# A helical minibinder against methylated-DNA–[protein]-cysteine S-methyltransferase

We start with a 73-residue minibinder whose second and third helices lie against methylated-DNA–[protein]-cysteine S-methyltransferase, a DNA repair protein. All structures and binding outcomes here are computed; none has been measured.

Target sequence: MNLKGTKFQIKVWNYLKKIPKGEIRTYLQVAKAIGKPKAHRAVANAIGKNPYAPKIPCHRVIRSDGGLGGYSGRGGIKTKLRLLRSEKVNI

Starting design: QNFMNRLSGKEKRRFERLGKKYFRKYKKENPGKSDDDIYLMAARKMKKILLKELGMNVPLYRVESVLVDIVDQ

The binder's second helix brings Asp36, Tyr39, Leu40 and Arg44 to the target's glycine-rich loop and nearby Ile77. On its third helix, Leu60, Tyr61 and Glu64 meet that same loop, while Ser65, Val68, Asp69 and Asp72 follow the target helix bearing Ile77, Lys78, Leu81 and Arg85.

Each step modifies the best design so far and is compared with it.

## The glycine-rich loop and the neighbouring helix

We first put methionine in place of Leu40 and tryptophan in place of Tyr61. The pair is predicted to destabilize the complex greatly, leaving no reliable binding geometry. Leucine lay against the target's Arg63, and tyrosine against its Gly66, Leu68 and Ile91. Tryptophan may be too bulky there, though either substitution could be responsible.

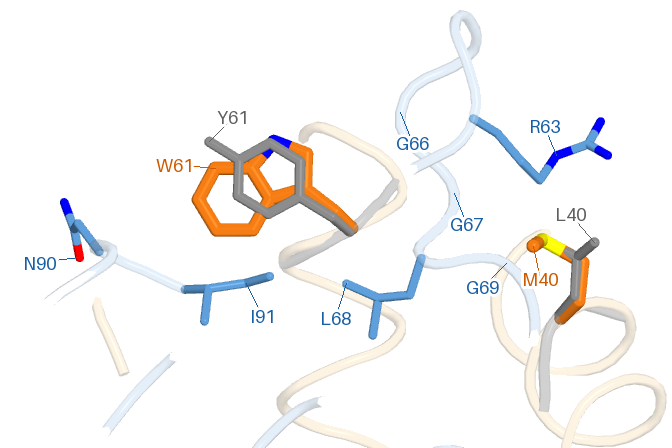
Tryptophan at 61 and methionine at 40 near target Arg63, Gly66, Leu68 and Ile91, with old side chains gray, new ones orange and target residues blue. These views use one predicted model apiece and draw its polar contacts as dashes; some don't hold up in repeat predictions, and the text doesn't count them.

Next come glutamine in place of Glu29, arginine in place of Lys52 and alanine in place of Ser65. The modelled interaction gets stronger, and all three carry forward. Only position 65 steadily touches the target, meeting its Leu81 before and after. A methyl group plausibly suits that leucine better than a hydroxyl, but the substitutions are not tested separately.

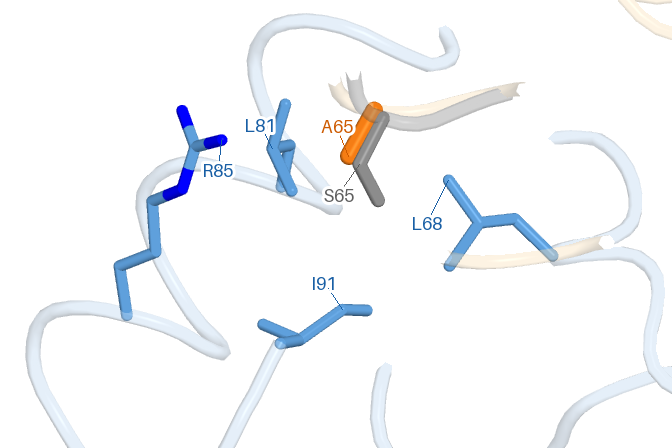
Alanine in place of Ser65, near target Leu68, Leu81 and Ile91.

Now take glutamine in place of Tyr39, leucine in place of Glu64 and tryptophan in place of Ala65. The modelled interaction gets much weaker, with no dependable placement. Tyrosine touched the target's Ile77, and glutamate hydrogen-bonded to the backbone of its Leu68. Leucine's side chain cannot make that bond, and tryptophan may crowd the target's Leu81.

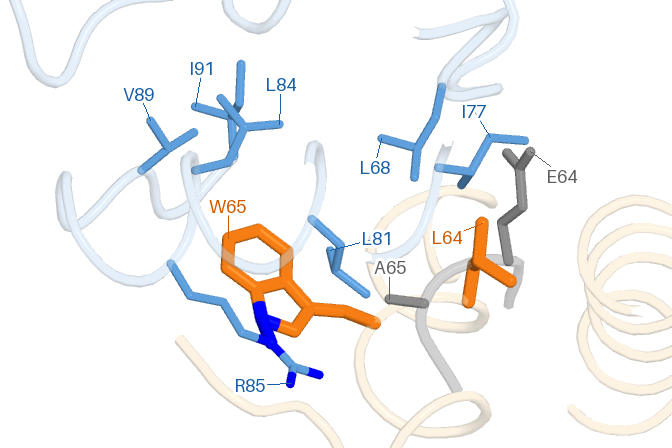
Tryptophan at 65 and leucine at 64, near target Leu68, Ile77 and Leu81.

Aspartate in place of Leu60, with isoleucine in place of Val71, is predicted to destabilize the complex severely. The binder's position becomes uncertain. Valine had no lasting contact, whereas leucine covered the target's Gly66 and Gly67, so a charge against those glycines is the likelier cause.

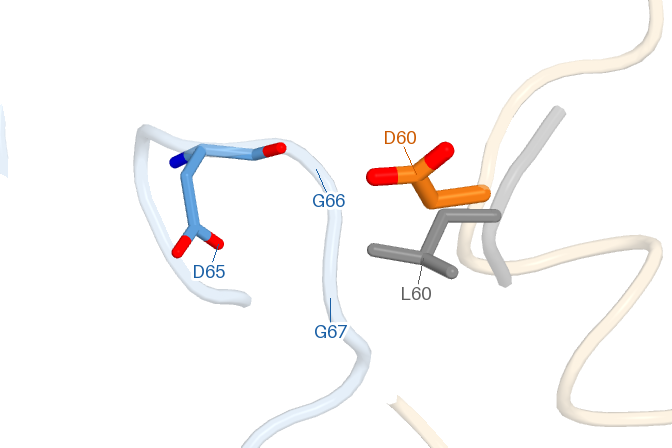
Aspartate in place of Leu60, beside target Asp65, Gly66 and Gly67.

With glutamate in place of Ala65 alone, the modelled interaction gets far weaker, and no convincing arrangement emerges. Alanine sat against the target's Leu81. A larger, charged group probably fits that hydrophobic surface poorly, even with the target's Arg85 nearby.

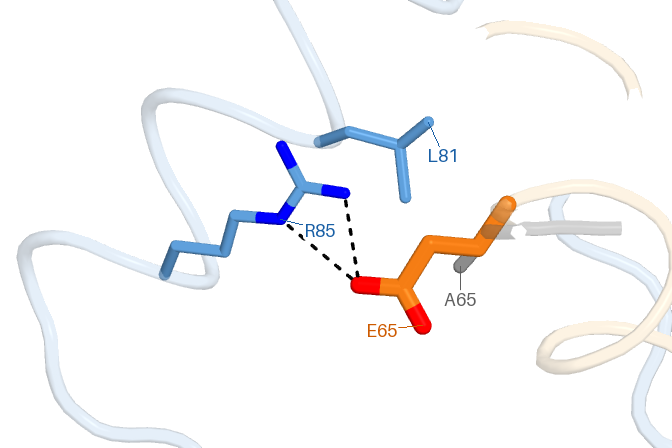
Glutamate in place of Ala65, near target Leu81 and Arg85.

The next step combines lysine in place of Tyr39, methionine in place of Leu60 and phenylalanine in place of Tyr61. Predicted stability falls sharply, and the binder has no trustworthy placement. The original residues touched the target's Ile77, Gly66, Gly67 and Ile91, among others. Even the conservative substitutions alter shape or remove a hydroxyl, so we cannot assign the blame.

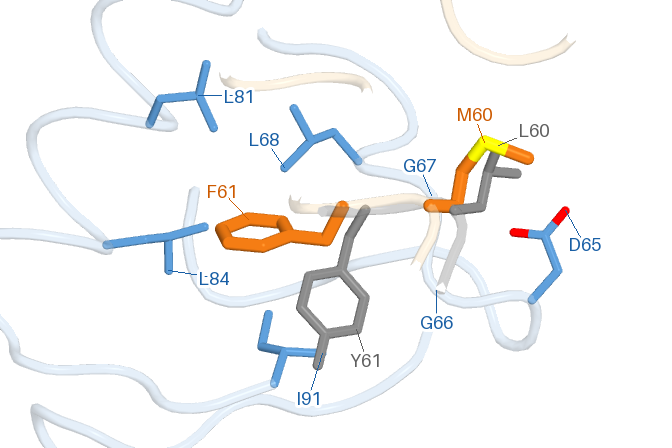
Phenylalanine at 61 and methionine at 60, near target Gly66, Gly67, Leu68 and Ile91.

## Around the target's Arg63 and Asp65

Glutamate in place of Leu40 is predicted to destabilize the complex. Leucine rested against the target's Arg63, but glutamate forms no salt bridge with it and instead lies near the target's Asp65, suggesting repulsion. The binder's Leu60 also loses contact with the target's Gly66.

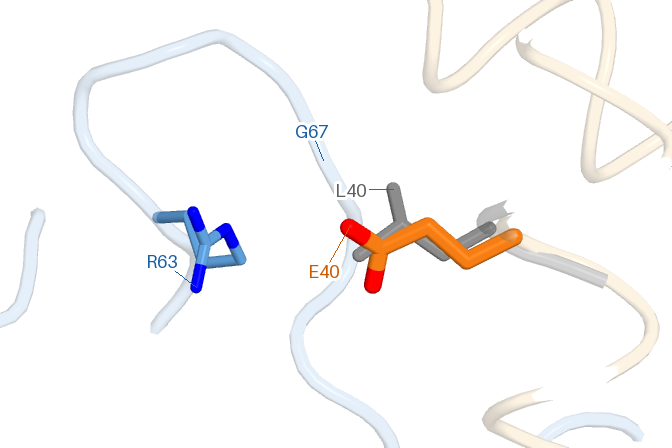
Glutamate in place of Leu40, near target Arg63 and Gly67.

With glutamine in place of both Arg44 and Leu60, the modelled interaction gets weaker. Position 44 escapes the like charge of the target's Arg63 but gives up its salt bridge to Asp65, and the binder's Leu40 parts from Arg63. Glutamine at 60 still touches the target's glycines, though it is more polar than leucine. Either substitution could account for the loss.

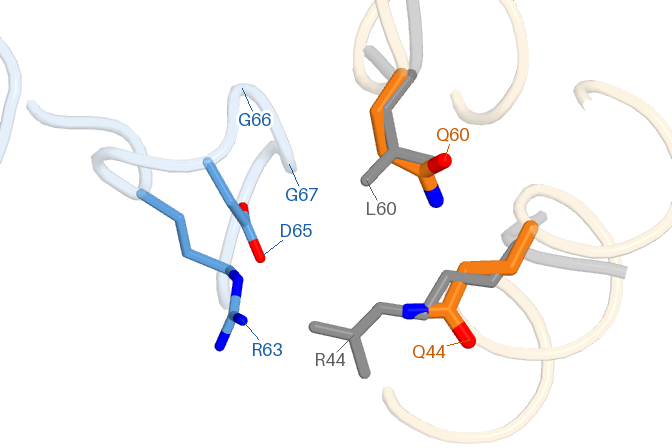
Glutamines at 44 and 60, near target Arg63, Asp65, Gly66 and Gly67.

Now consider aspartate in place of Leu40, tyrosine in place of Leu60 and glutamate in place of Asp72. Together they are predicted to destabilize the complex greatly. The new aspartate only grazes the target's Arg63, and tyrosine hardly reaches its loop. Glutamate touches the target's Lys78 without the former salt bridge, and the binder's Arg62 loses its hydrogen bond to Asn90. The interface seems to loosen throughout.

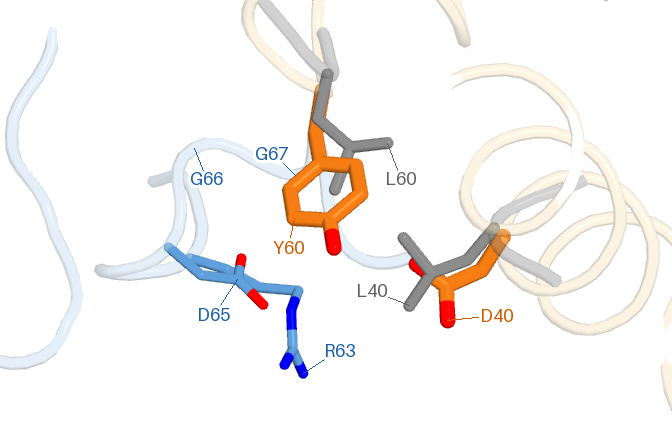
Tyrosine at 60 and aspartate at 40, near target Arg63, Asp65, Gly66 and Gly67.

Glutamate in place of Leu60, on its own, makes the modelled interaction much weaker. No reliable geometry remains. Like the earlier aspartate, it presumably puts an unpartnered charge on the target's Gly66 and Gly67, close to its acidic Asp65.

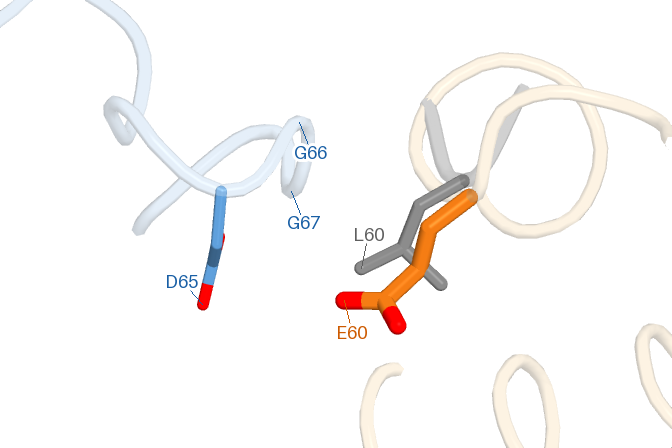
Glutamate in place of Leu60, beside target Asp65, Gly66 and Gly67.

## Along the binder's third helix

Asparagine in place of Arg62 leaves predicted stability essentially unchanged, and arginine stays. Arginine hydrogen-bonds to both the backbone and side chain of the target's Asn90. Asparagine keeps the backbone bond, which suggests that the long, charged side chain is dispensable.

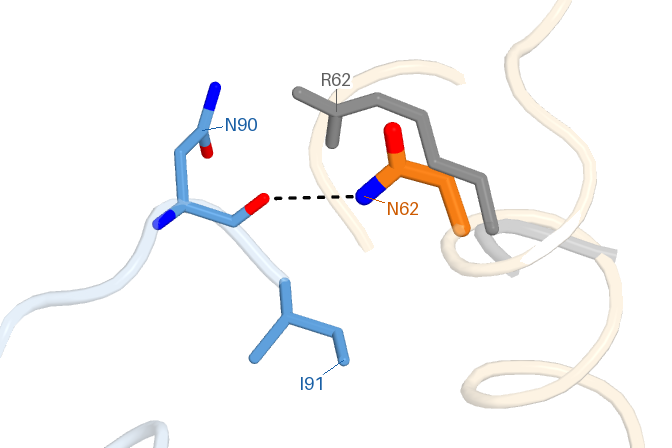
Asparagine in place of Arg62, near target Asn90 and Ile91.

Threonine in place of Asn2, with serine in place of Glu64, is predicted to stabilize the complex. Both carry forward. Threonine only brushes the target's Arg85 and Ile91, where asparagine had no steady contact. Serine still touches the target's Leu68 but leaves Ile77, and hydrogen-bonds to the backbone of Gly66 instead of Leu68.

Meanwhile, the binder's Asp36 trades its contacts with the target's Gly70, Tyr71 and Gly76 for a salt bridge to Arg63 and hydrogen bonds to the backbone of Leu68 and Gly69. The smaller serine may make room for this, although its effect is not isolated.

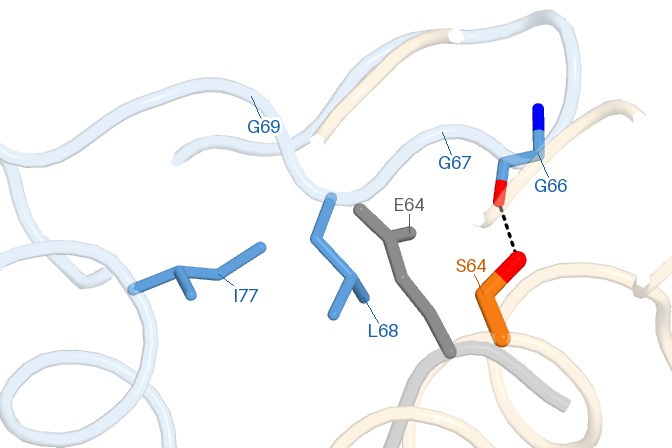
Serine in place of Glu64, near target Gly66, Leu68, Gly69 and Ile77.

With alanine in place of Asp37 and glycine in place of Asp69, the modelled interaction gets far weaker, leaving the binder's placement in doubt. The aspartates formed salt bridges with the target's Arg63 and Arg85, respectively. Neither replacement can do so, and glycine may also loosen the helix.

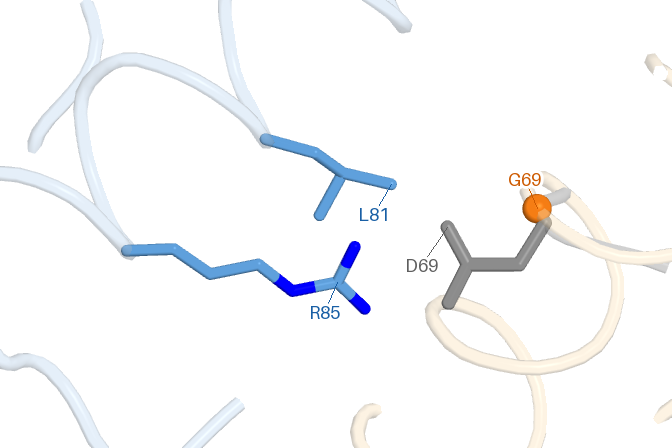
Glycine in place of Asp69, laid onto the earlier design's pose near target Leu81 and Arg85.

We then try asparagine in place of Asp37 and lysine in place of Arg62. A large destabilization is predicted. The salt bridge to the target's Arg63 becomes a hydrogen bond, and lysine touches the target's Asn90 without bonding to its backbone. The binder's Tyr39 regains the target's Ile77, but its Ala65 loses Leu68. Either weakened polar link could matter.

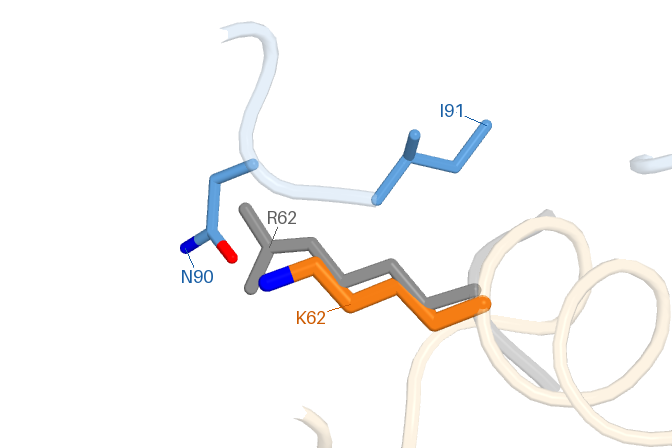
Lysine in place of Arg62, near target Asn90 and Ile91.

Tryptophan in place of Ser64 makes the modelled interaction much weaker, and no credible arrangement is found. Serine sat against the target's Leu68 and bonded to the backbone of Gly66. The large ring probably cannot fit so close to the loop.

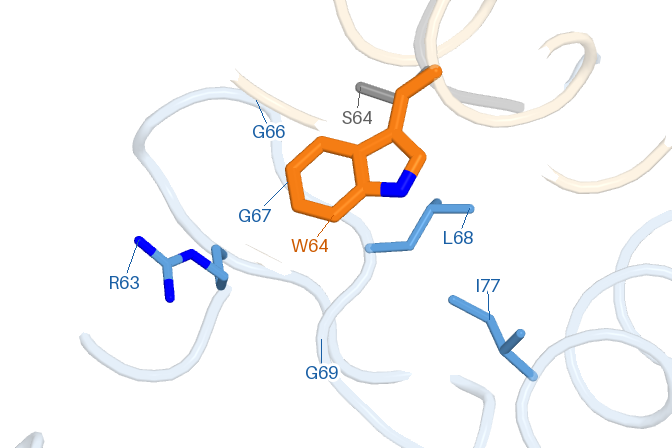
Tryptophan in place of Ser64, near target Gly66, Gly67, Leu68 and Gly69.

## The target's Lys78 and loop backbone

Serine in place of Asp72 is predicted to stabilize the complex, and it carries forward. Aspartate formed a salt bridge with the target's Lys78, whereas serine simply rests against it. The contacts do not explain the gain.

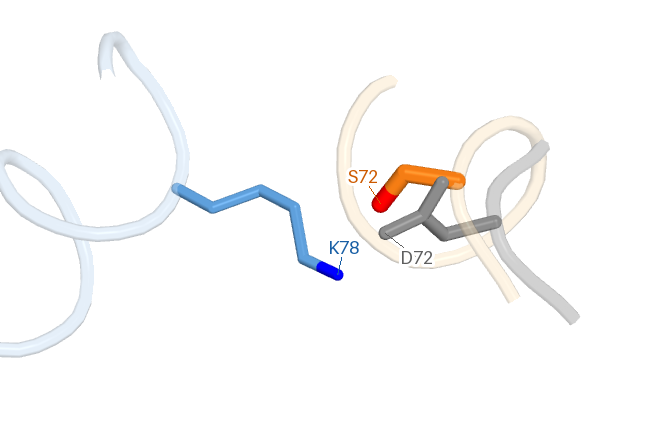
Serine in place of Asp72, beside target Lys78.

With aspartate in place of Leu40, this time alone, the modelled interaction gets weaker. Leucine by now covers the target's Asp65, Gly66 and Gly67. Aspartate keeps Gly67 and hydrogen-bonds to the backbone of Leu68 and Gly69, but the binder's Asp36 loses those same bonds and its salt bridge to Arg63. The binder's Asp36 and Tyr39 gain contact with the target's Ile77, apparently too little to compensate. The two aspartates seem to compete for one site.

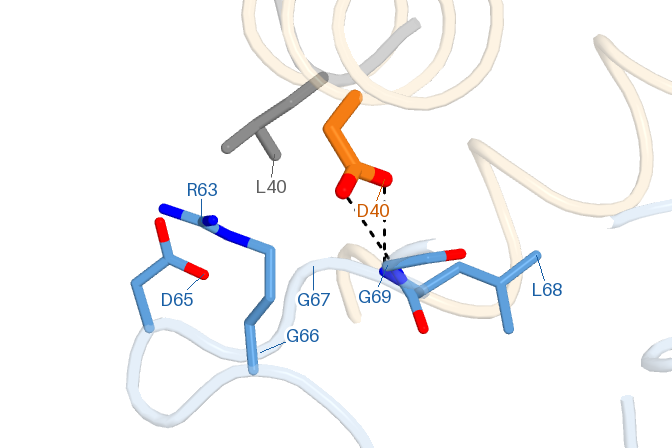
Aspartate in place of Leu40, near target Arg63, Asp65, Gly67, Leu68 and Gly69.

## What this target wants from a binder

The best design overall carries Thr2, Gln29, Arg52, Ser64, Ala65 and Ser72. Its modelled interaction is far stronger than the starting design's, and its interface is predicted with confidence.

Final design: QTFMNRLSGKEKRRFERLGKKYFRKYKKQNPGKSDDDIYLMAARKMKKILLRELGMNVPLYRVSAVLVDIVSQ

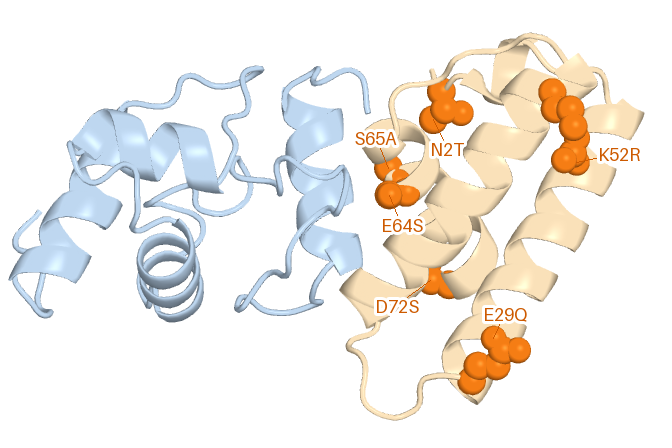
The final complex, with the target pale blue, the binder pale orange and side chains that differ from the start as orange spheres.

The predictions favor acids at binder positions 36 and 37, facing the target's Arg63, and at 69, facing Arg85, although none is tested alone. They favor leucines at 40 and 60 over the glycine-rich loop. The binder's Tyr61 and Val68 supply hydrophobic contact, the former with the target's Ile24, Ile62 and Ile91, the latter with Ile77 and Leu81.

Small side chains are preferred close in: serine at binder position 64 to bond to the loop backbone, and alanine at 65 against the target's Leu68, Leu81 and Ile91. At 62, arginine or asparagine can reach the backbone of the target's Asn90. At 72, serine fares better than a salt-bridging aspartate.

The predictions argue against acids at binder positions 40, 60 and 65, and against tryptophan at 64. Designs with tryptophan at 61 or 65 also fare poorly, though other substitutions accompany it in both cases.